The target is the bacterial flagellar secretion chaperone FliS.

Target sequence: MTGPGQPDSYRKTQIDTATPETLILMLYDGALRFMGQAEEAFTERNMERISNLLVKIQAIFTELLTALDKEKGGEISTNLERLYLFFLEKLADANVRKDPEPMRQIRPLVEDLRNTWAEAIRIHAKNTGSPGQPPPPKPRLNVAA

Starting minibinder: MTRLERLKEKAKGFEDDGVIQFGILFIAAFEQNLKRDDSPELRALVEEAVENVYESLEREVSQ

Backbone model:
């Protein structure tokens, strides 16, 4: 009979076993989903909902920013950092002004980044040749958060 | 041959390098974005990012 049966959170267990690329893709998909909901909130002029959604999107890009590994990513990680900081500025501007245009401006780039990761993940799995091959666990990361 | 086509050609043999592979996909997507809808601030940022990634990958594949 073991002491504790399950981890504190099934969500933590899923995150700990996911590849870095998969976690990043999930964050991008969440950001895009919240952007769609924020667009609706702007149409409804629901200012509290707008603010809540924009803050959630900012939190996602903050997480992506902290997850960058400049040692492994090199110049690409440096350029992603600059893009994420730009996105955070535009999302803050959209929230302060209650104006959807700064969010609309960055959304196509967020879509492009998401699709780039999705394609890179797809190519990587094909090149390794085995759909059953799990990625190695990585030293992570945001365990303190 | 375009700059991107030359980079892809030199990157043959690096298919398992995720940084190089992602960088090529990044360049392809963001060069197309530059041709669509331009805010001057966003365009300048994306142009610089694309050039930085080109230079980095060109160094990597030329070892």
């Amino acid at each position: 009979m073991t002491g504790p049966g399950q981890p504190d959170s099934y969500r933590k267990t899923q995150i700990d076993t996911a590849t870095p690329e998969t976690l990043i893709l999930m964050l991008y998909d969440g950001a895009l989903r919240f952007m769609g909901q924020a667009e609706e909130a702007f149409t409804e002029r629901n200012m509290e909902r707008i603010s809540n959604l924009l803050v959630k999107i900012q939190a996602i890009f903050t997480e992506l920013l902290t997850a960058l590994d400049k040692e492994k990513g090199g110049e690409i990680s440096t350029n992603l950092e600059r893009l994420y900081l730009f996105f955070l500025e535009k999302l803050a501007d959209a929230n302060v002004r209650k104006d959807p245009e700064p969010m609309r401006q960055i959304r196509p780039l967020v879509e492009d980044l998401r699709n780039t990761w999705a394609e890179a993940i797809r190519i990587h799995a094909k090149n390794t040749g085995s759909p059953g091959q799990p990625p190695p666990p990585k030293p992570r990361l945001n365990v303190a958060a | 041959m375009t700059r991107l086509e030359r980079l892809k050609e030199k990157a043959k043999g690096f298919e398992d390098d995720g940084v190089i592979q992602f960088g090529i996909l990044f360049i392809a997507a963001f060069e197309q974005n530059l041709k669509r809808d331009d805010s001057p601030e966003l365009r300048a940022l994306v142009e610089e990012a694309v050039e930085n990634v080109y230079e980095s990958l060109e160094r990597e594949v030329s070892q």

All structures and changes in binding described here were predicted by computation, and none was confirmed by measurement.

## Round 1: positions 33 and 49

The starting binder, the first template, received Asn33His in helix 2 and Ala49Val in helix 3. Asn33 had lain against target Leu109 and hydrogen-bonded to Asp112, while Ala49 touched target Asn79.

The binder bearing both edits was predicted to engage the target far more tightly and became the template. His33 kept both contacts and added target Pro108, and Val49 stayed against Asn79. The larger side chains may have filled the interface better, although their contributions could not be separated.

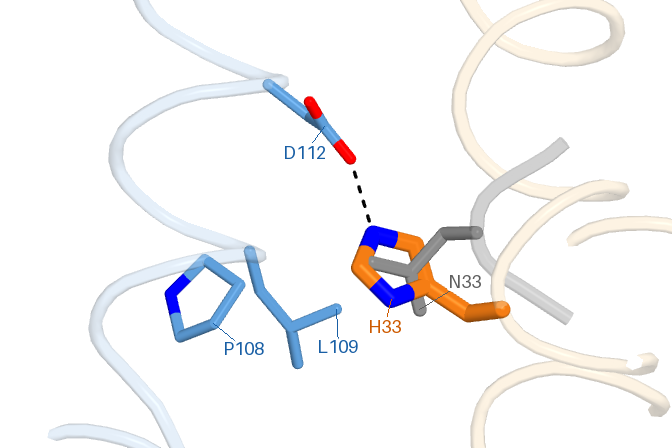
Asn33His beside target Pro108, Leu109 and Asp112, with the old side chain gray, the new one orange and target residues blue. Throughout, dashed lines are the polar contacts of just the one model drawn; the text follows the consensus of the predictions, so the two can differ.

## Round 2: positions 38 and 56

Asp38Ile altered a binder loop residue with no lasting target contact, and Ser56Arg a helix 3 residue resting on target Glu75.

Predicted binding was much weaker than the template's, and both edits were dropped. Ile38 found no partner, Arg56 stayed against Glu75, and binder Arg59 gained a salt bridge to that glutamate. These contacts did not explain the loss.

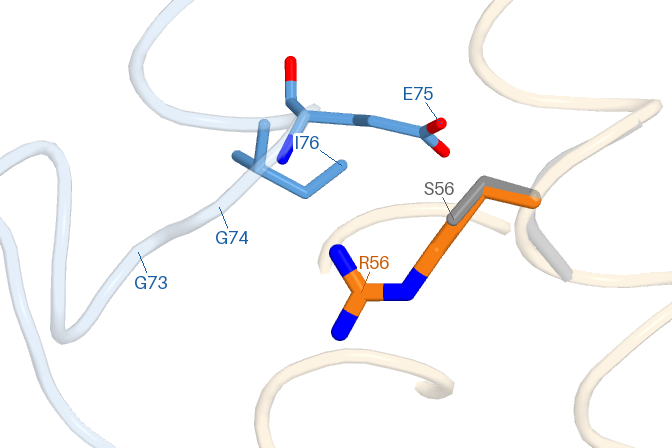
Ser56Arg near target Glu75 and Ile76.

## Round 3: positions 22 and 42

The edits were Phe22Thr in helix 2 and Leu42Phe in helix 3. Phe22 had packed against target Ile76, Thr116, Trp117 and Pro136, and Leu42 against target Phe86 and Leu109.

With these in place, the binder fell far short of the template in the prediction, and no reliable binding arrangement emerged. Threonine probably covered too little of the nonpolar surface that the ring had occupied, but added bulk at 42 could also have been responsible.

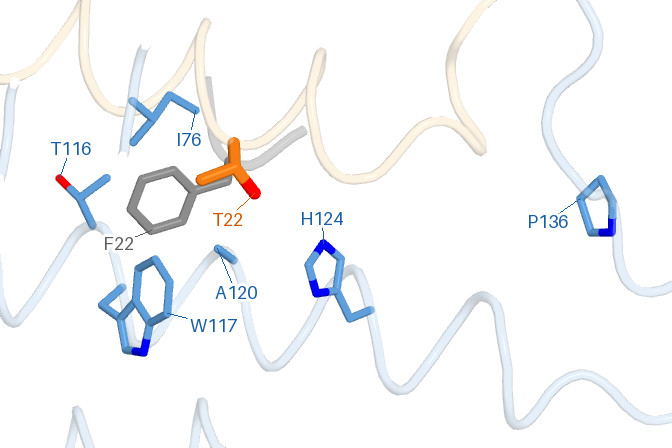
Phe22Thr with target Ile76, Thr116, Trp117 and Pro136.

## Round 4: positions 19, 30, 33 and 39

Val19Leu, Phe30Gly and His33Phe in helix 2 accompanied Ser39Asp in the following loop. Val19 had grazed target Ile76, and Phe30 had covered target Leu83, Leu109, Asp112 and Leu113. His33 and Ser39 had hydrogen-bonded to target Asp112 and Gln105, respectively.

This binder was predicted to engage the target far less tightly and was discarded. It could not be placed on the target with confidence. Glycine removes a side chain and tends to destabilize helices, while phenylalanine cannot replace histidine's hydrogen bond, so several causes were plausible.

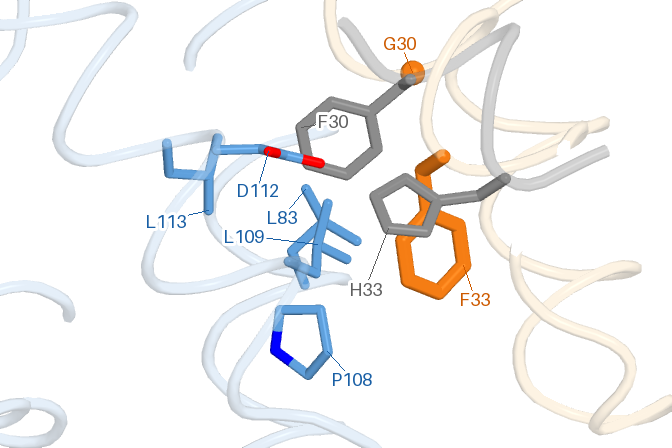
His33Phe and Phe30Gly with target Leu83, Leu109, Asp112 and Leu113.

## Round 5: positions 26, 39, 45 and 60

The binder received Phe26Leu in helix 2, Ser39Asn in the loop, and Leu45Met and Glu60Ala in helix 3. Phe26 had contacted target Leu83 and Leu113, Ser39 target Gln105, and Leu45 target Leu83 and Phe86. Glu60 had no steady partner.

Computed binding was stronger than the template's, and all four edits were carried forward. Leu26 only brushed target Leu113 and Thr116, Asn39 and Met45 preserved their predecessors' contacts, and Ala60 remained unengaged. Binder Val49 now reached target Leu83, and binder Glu41 no longer lay close to the like-charged target Glu89, although binder residues 30 and 33 lost some packing. The helices may have settled more comfortably around the smaller residue at 26, but no edit was tested alone.

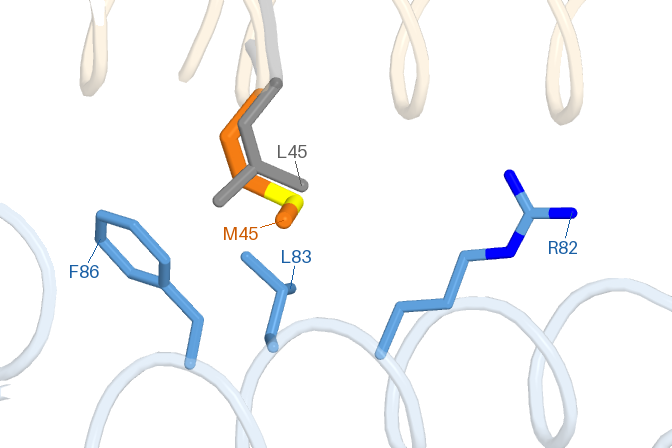
Leu45Met against target Arg82, Leu83 and Phe86.

## Round 6: positions 16 and 25

Asp16His changed a binder loop residue without a stable partner. Leu25Lys changed a helix 2 residue lying across target Glu119, Ala120 and Ile123.

With this pair, the binder was predicted to underperform the template badly, and neither edit was kept. His16 formed hydrogen bonds with target Asn127 and the backbone of Thr128, but Lys25 retained only Glu119, and binder His33 lost its bond to target Asp112. The new polar contacts apparently could not repay these losses, including the nonpolar cover over Ala120 and Ile123.

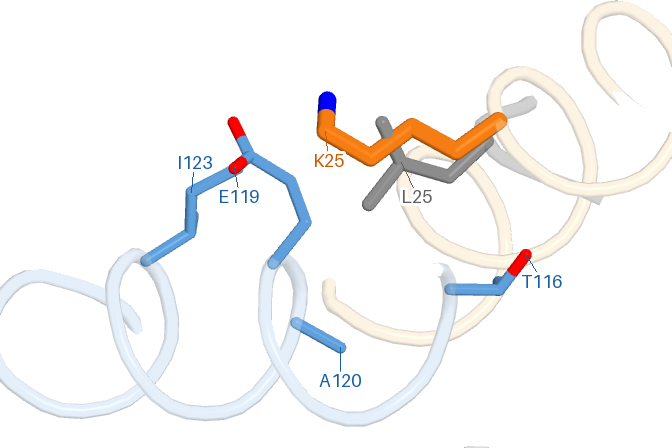
Leu25Lys beside target Glu119, Ala120 and Ile123.

## Round 7: positions 25 and 30

Leu25Met and Phe30Tyr both lay in binder helix 2. Leu25 had touched target Glu119, Ala120 and Ile123, and Phe30 target Leu83, Leu109 and Leu113.

The resulting binder engaged the target far less tightly in the model, so the template stood. Met25 lost Ile123. Tyr30 exchanged Leu113 for target Asp112 and hydrogen-bonded to the backbone of Leu109. Despite some contacts gained elsewhere, a hydroxyl among leucines may have been costly to bury, and the release of Ile123 may also have mattered.

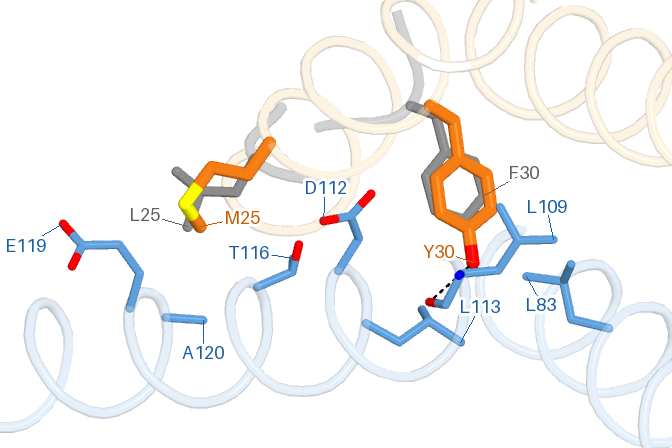
Phe30Tyr and Leu25Met with target Leu109, Asp112, Leu113, Glu119 and Ala120.

## Round 8: positions 15 and 42

Glu15Asp shortened a binder loop residue that had no persistent contact in the template. Leu42Phe enlarged a helix 3 residue resting on target Phe86.

Predicted binding was much weaker, and the pair was set aside. Asp15 skimmed target Asn127, while Phe42 touched target Phe86, Lys90, Gln105 and Ile106. More contact need not mean a better fit, and the ring may have crowded this end of the interface. That would agree with round 3, though Leu42Phe had a companion edit both times.

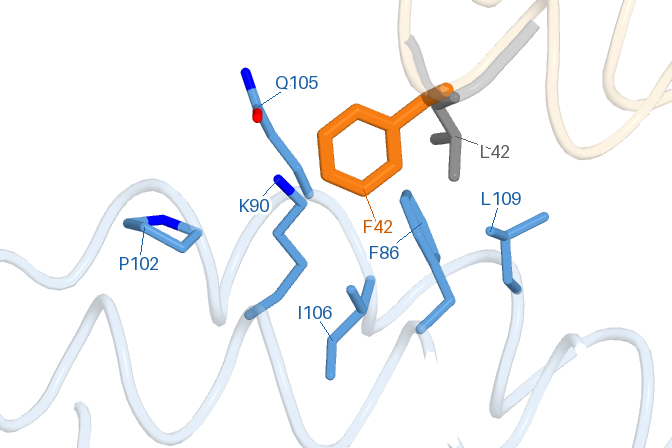
Leu42Phe among target Phe86, Lys90, Gln105 and Ile106.

## Round 9: positions 22, 25, 45 and 48

The edits were Phe22Leu, Leu25Tyr, Met45Leu and Glu48Asp. In helix 2, Phe22 had contacted target Ile76, Thr116 and Trp117, and Leu25 target Glu119, Ala120 and Ile123. In helix 3, Met45 had rested on target Leu83 and Phe86, and Glu48 had formed a salt bridge with target Arg82.

With these in place, the binder was predicted to trail the template by a wide margin and was not retained. Leu45 and Asp48 preserved the earlier contacts, whereas Leu22 kept only Trp117 and Tyr25 lost Glu119. Poorer packing along helix 2 was therefore the likelier cause.

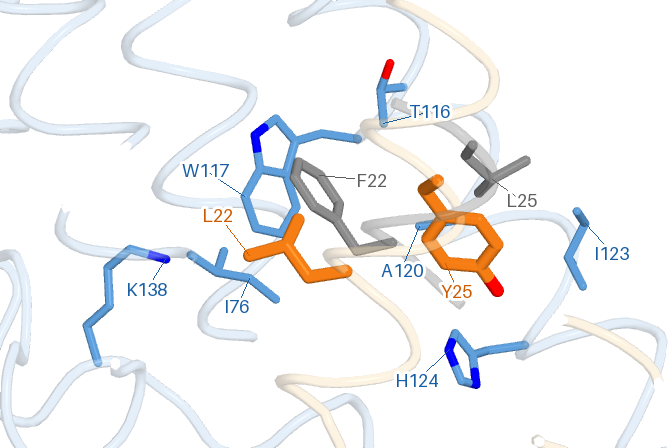
Phe22Leu and Leu25Tyr with target Ile76, Trp117, Ala120 and Ile123.

## Round 10: positions 33, 41, 45 and 49

His33Ile in helix 2 was combined with Glu41Asp, Met45Glu and Val49Leu in helix 3. His33 had engaged target Leu109 and Asp112, and Glu41 had touched target Phe86 and paired with Lys90. Met45 and Val49 had shared target Leu83, also contacting Phe86 and Asn79, respectively.

This binder was predicted to engage the target far less tightly, and the edits were abandoned. The model gave no dependable complex. A charge facing Leu83 and Phe86 was a plausible cause, since burying a carboxylate is costly, but the other edits could have contributed.

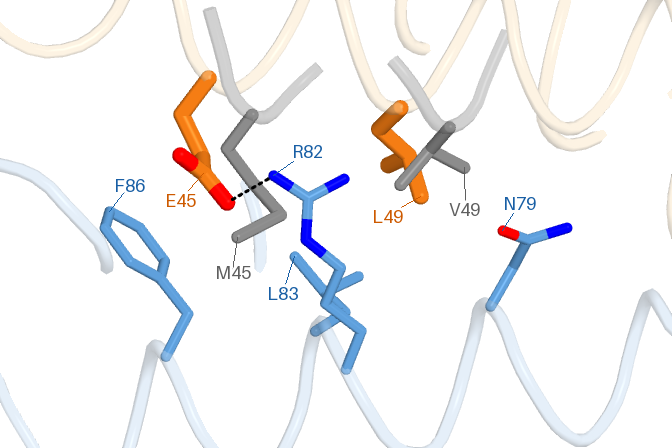
Val49Leu and Met45Glu facing target Asn79, Arg82, Leu83 and Phe86.

## Round 11: positions 30 and 45

Phe30Leu replaced the helix 2 ring that lay on target Leu83, Leu109 and Leu113. Met45Leu restored the binder's original residue opposite target Leu83 and Phe86.

Computed binding was stronger, and this variant became the template. Leu45 added target Arg82 to its contacts, but Leu30 only grazed Leu109. Binder His33 lost its hydrogen bond to target Asp112, binder Val46 left Leu109, and binder Glu41 again approached target Glu89. The contacts thus accounted poorly for the gain, though a smaller nonpolar residue at 30 may have eased the fit.

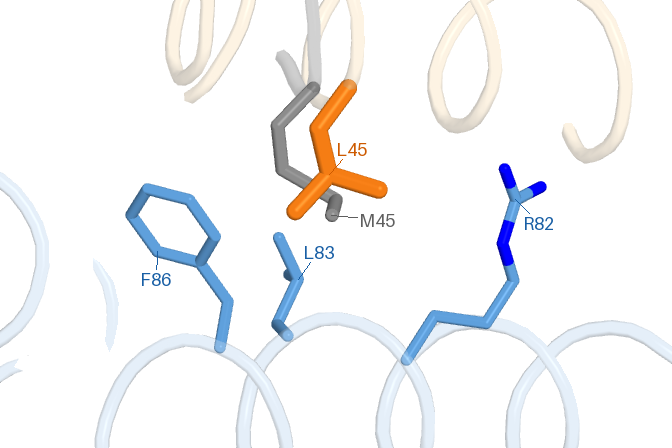
Met45Leu against target Arg82, Leu83 and Phe86.

## Round 12: positions 26 and 36

Leu26Met and Arg36Tyr were made in binder helix 2. Leu26 had lightly touched target Ile76, Leu113 and Thr116, and Arg36 had formed a salt bridge with target Asp112.

With both in place, the binder greatly underperformed the template in the prediction and was dropped. Met26 reached target Leu80, while Tyr36 made no lasting contact. Leaving Asp112 without its charged partner probably hurt, although a cost from methionine could not be excluded.

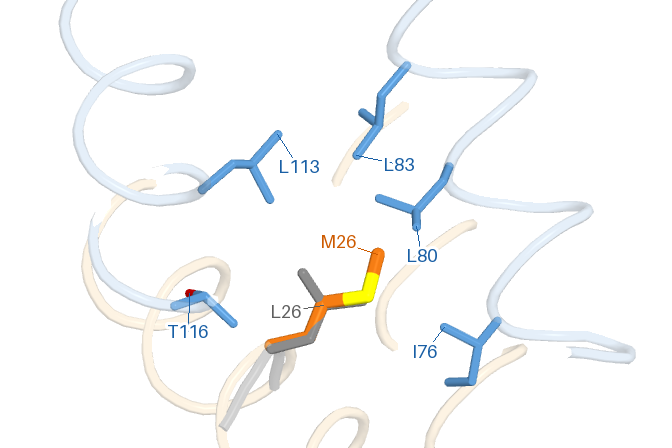
Leu26Met with target Ile76, Leu80, Leu113 and Thr116.

## Round 13: positions 29 and 48

Ala29Asn enlarged a helix 2 residue that had just reached target Asp112 and Thr116. Glu48Asp shortened the helix 3 partner of target Arg82.

This binder was predicted to engage the target about as tightly as the template, which was retained. Asn29 hydrogen-bonded to target Thr116 and Glu119, Asp48 kept the salt bridge, and binder His33 regained target Pro108 and Asp112. The new hydrogen bonds may have done little more than replace bonds to water.

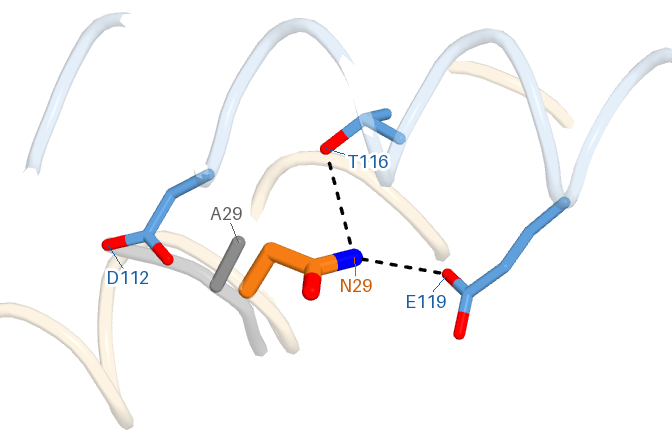
Ala29Asn near target Asp112, Thr116 and Glu119.

## Round 14: positions 22 and 41

Phe22Leu was paired with Glu41Tyr. Binder Phe22 had packed against target Ile76, Thr116 and Trp117. Binder Glu41 had touched target Phe86 and formed a salt bridge with Lys90, close to the like-charged Glu89.

Predicted binding was far weaker, and the template was unchanged. Leu22 lost Thr116, and Tyr41 had no steady partner. Any relief of repulsion from Glu89 was apparently outweighed by the lost salt bridge, the reduced packing, or both.

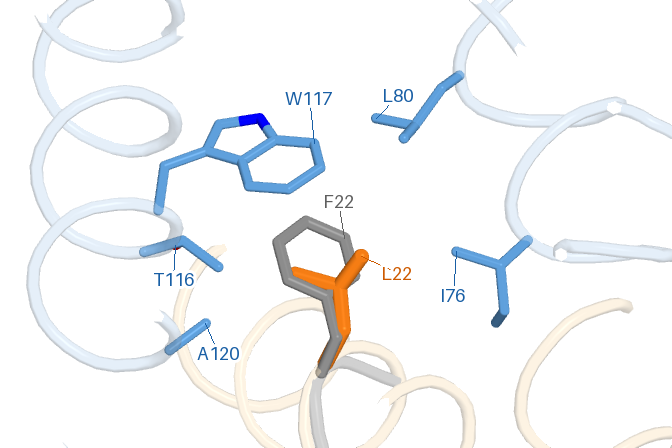
Phe22Leu with target Ile76, Thr116 and Trp117.

## Round 15: positions 22 and 52

Phe22Asp placed an acid at the binder position facing target Ile76, Thr116 and Trp117. Asn52Ser shortened a helix 3 residue that had packed against and hydrogen-bonded to target Asn79.

With these edits, the binder was predicted to fall far below the template and was discarded. It shifted on the target, with Asp22 hydrogen-bonding to target His124 and Ser52 to target Glu75 and Asn79. The largely nonpolar site probably could not accommodate a carboxylate.

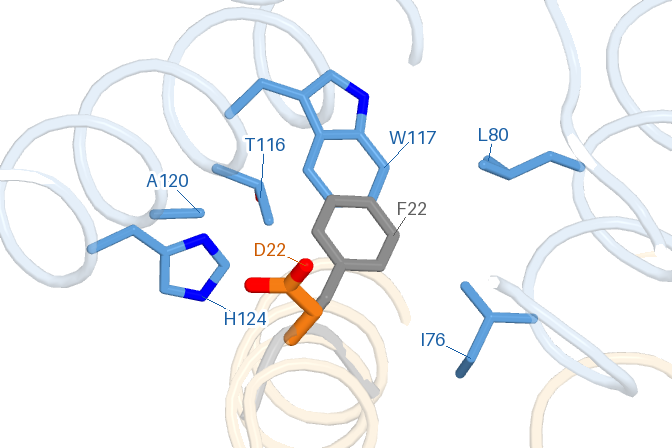
Phe22Asp with target Ile76, Thr116, Trp117 and His124.

## Round 16: positions 22 and 26

Phe22Leu and Leu26Val shrank residues on adjacent turns of binder helix 2. Phe22 had contacted target Ile76, Thr116 and Trp117, while Leu26 had brushed target Ile76, Leu113 and Thr116.

The binder bearing both was predicted to engage the target much less tightly, and the template stayed. Leu22 lost Thr116, and Val26 retained only a slight touch on that threonine. Together they probably left the site underfilled.

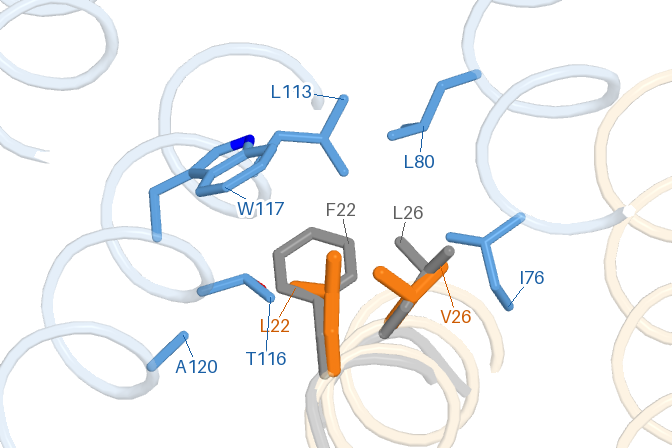
Phe22Leu and Leu26Val with target Ile76, Leu113, Thr116 and Trp117.

## What the target favored

The best design came from round 11 and carried Phe26Leu, Phe30Leu, Asn33His, Ser39Asn, Ala49Val and Glu60Ala. Its interface was modelled with confidence, and its predicted binding was far stronger than that of the starting binder.

Final sequence: MTRLERLKEKAKGFEDDGVIQFGILLIAALEQHLKRDDNPELRALVEEVVENVYESLERAVSQ

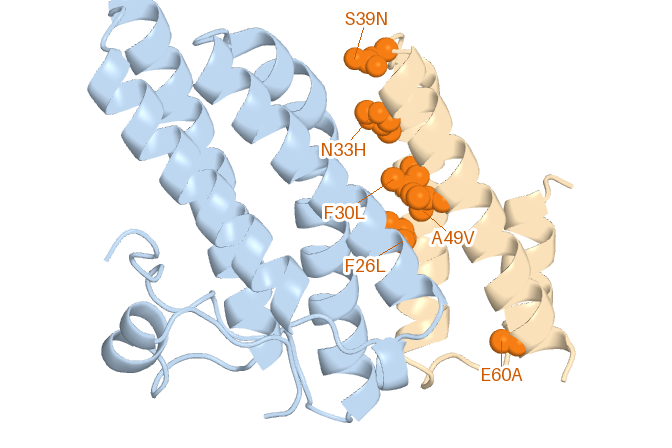
The final complex, with the target pale blue, the binder pale orange and side chains that differ from the start as orange spheres.

The predictions favored nonpolar side chains of the appropriate size along binder helices 2 and 3. Phenylalanine suited position 22, against target Ile76, Thr116 and Trp117, and leucine suited position 25, over target Ala120 and Ile123. Every variant replacing either fared much worse, though always with other edits present. At 26 and 30, leucine was favored despite making little contact. In helix 3, Leu42, Leu45 and Val49 covered target Phe86 and Leu83, with methionine also tolerated at 45 and Val53 resting on target Ile76.

Around this core, the favored binder placed His33 on target Leu109 and offered polar partners: Arg36 for target Asp112, Asn39 for Gln105, Glu41 for Lys90, either acid at 48 for Arg82, and Asn52 for Asn79. The predictions argued against charges at 22, 25 or 45, glycine or tyrosine at 30, an aromatic ring at 42, and giving up the salt bridges at 36 and 41. They gave no support to trading nonpolar packing for extra hydrogen bonds.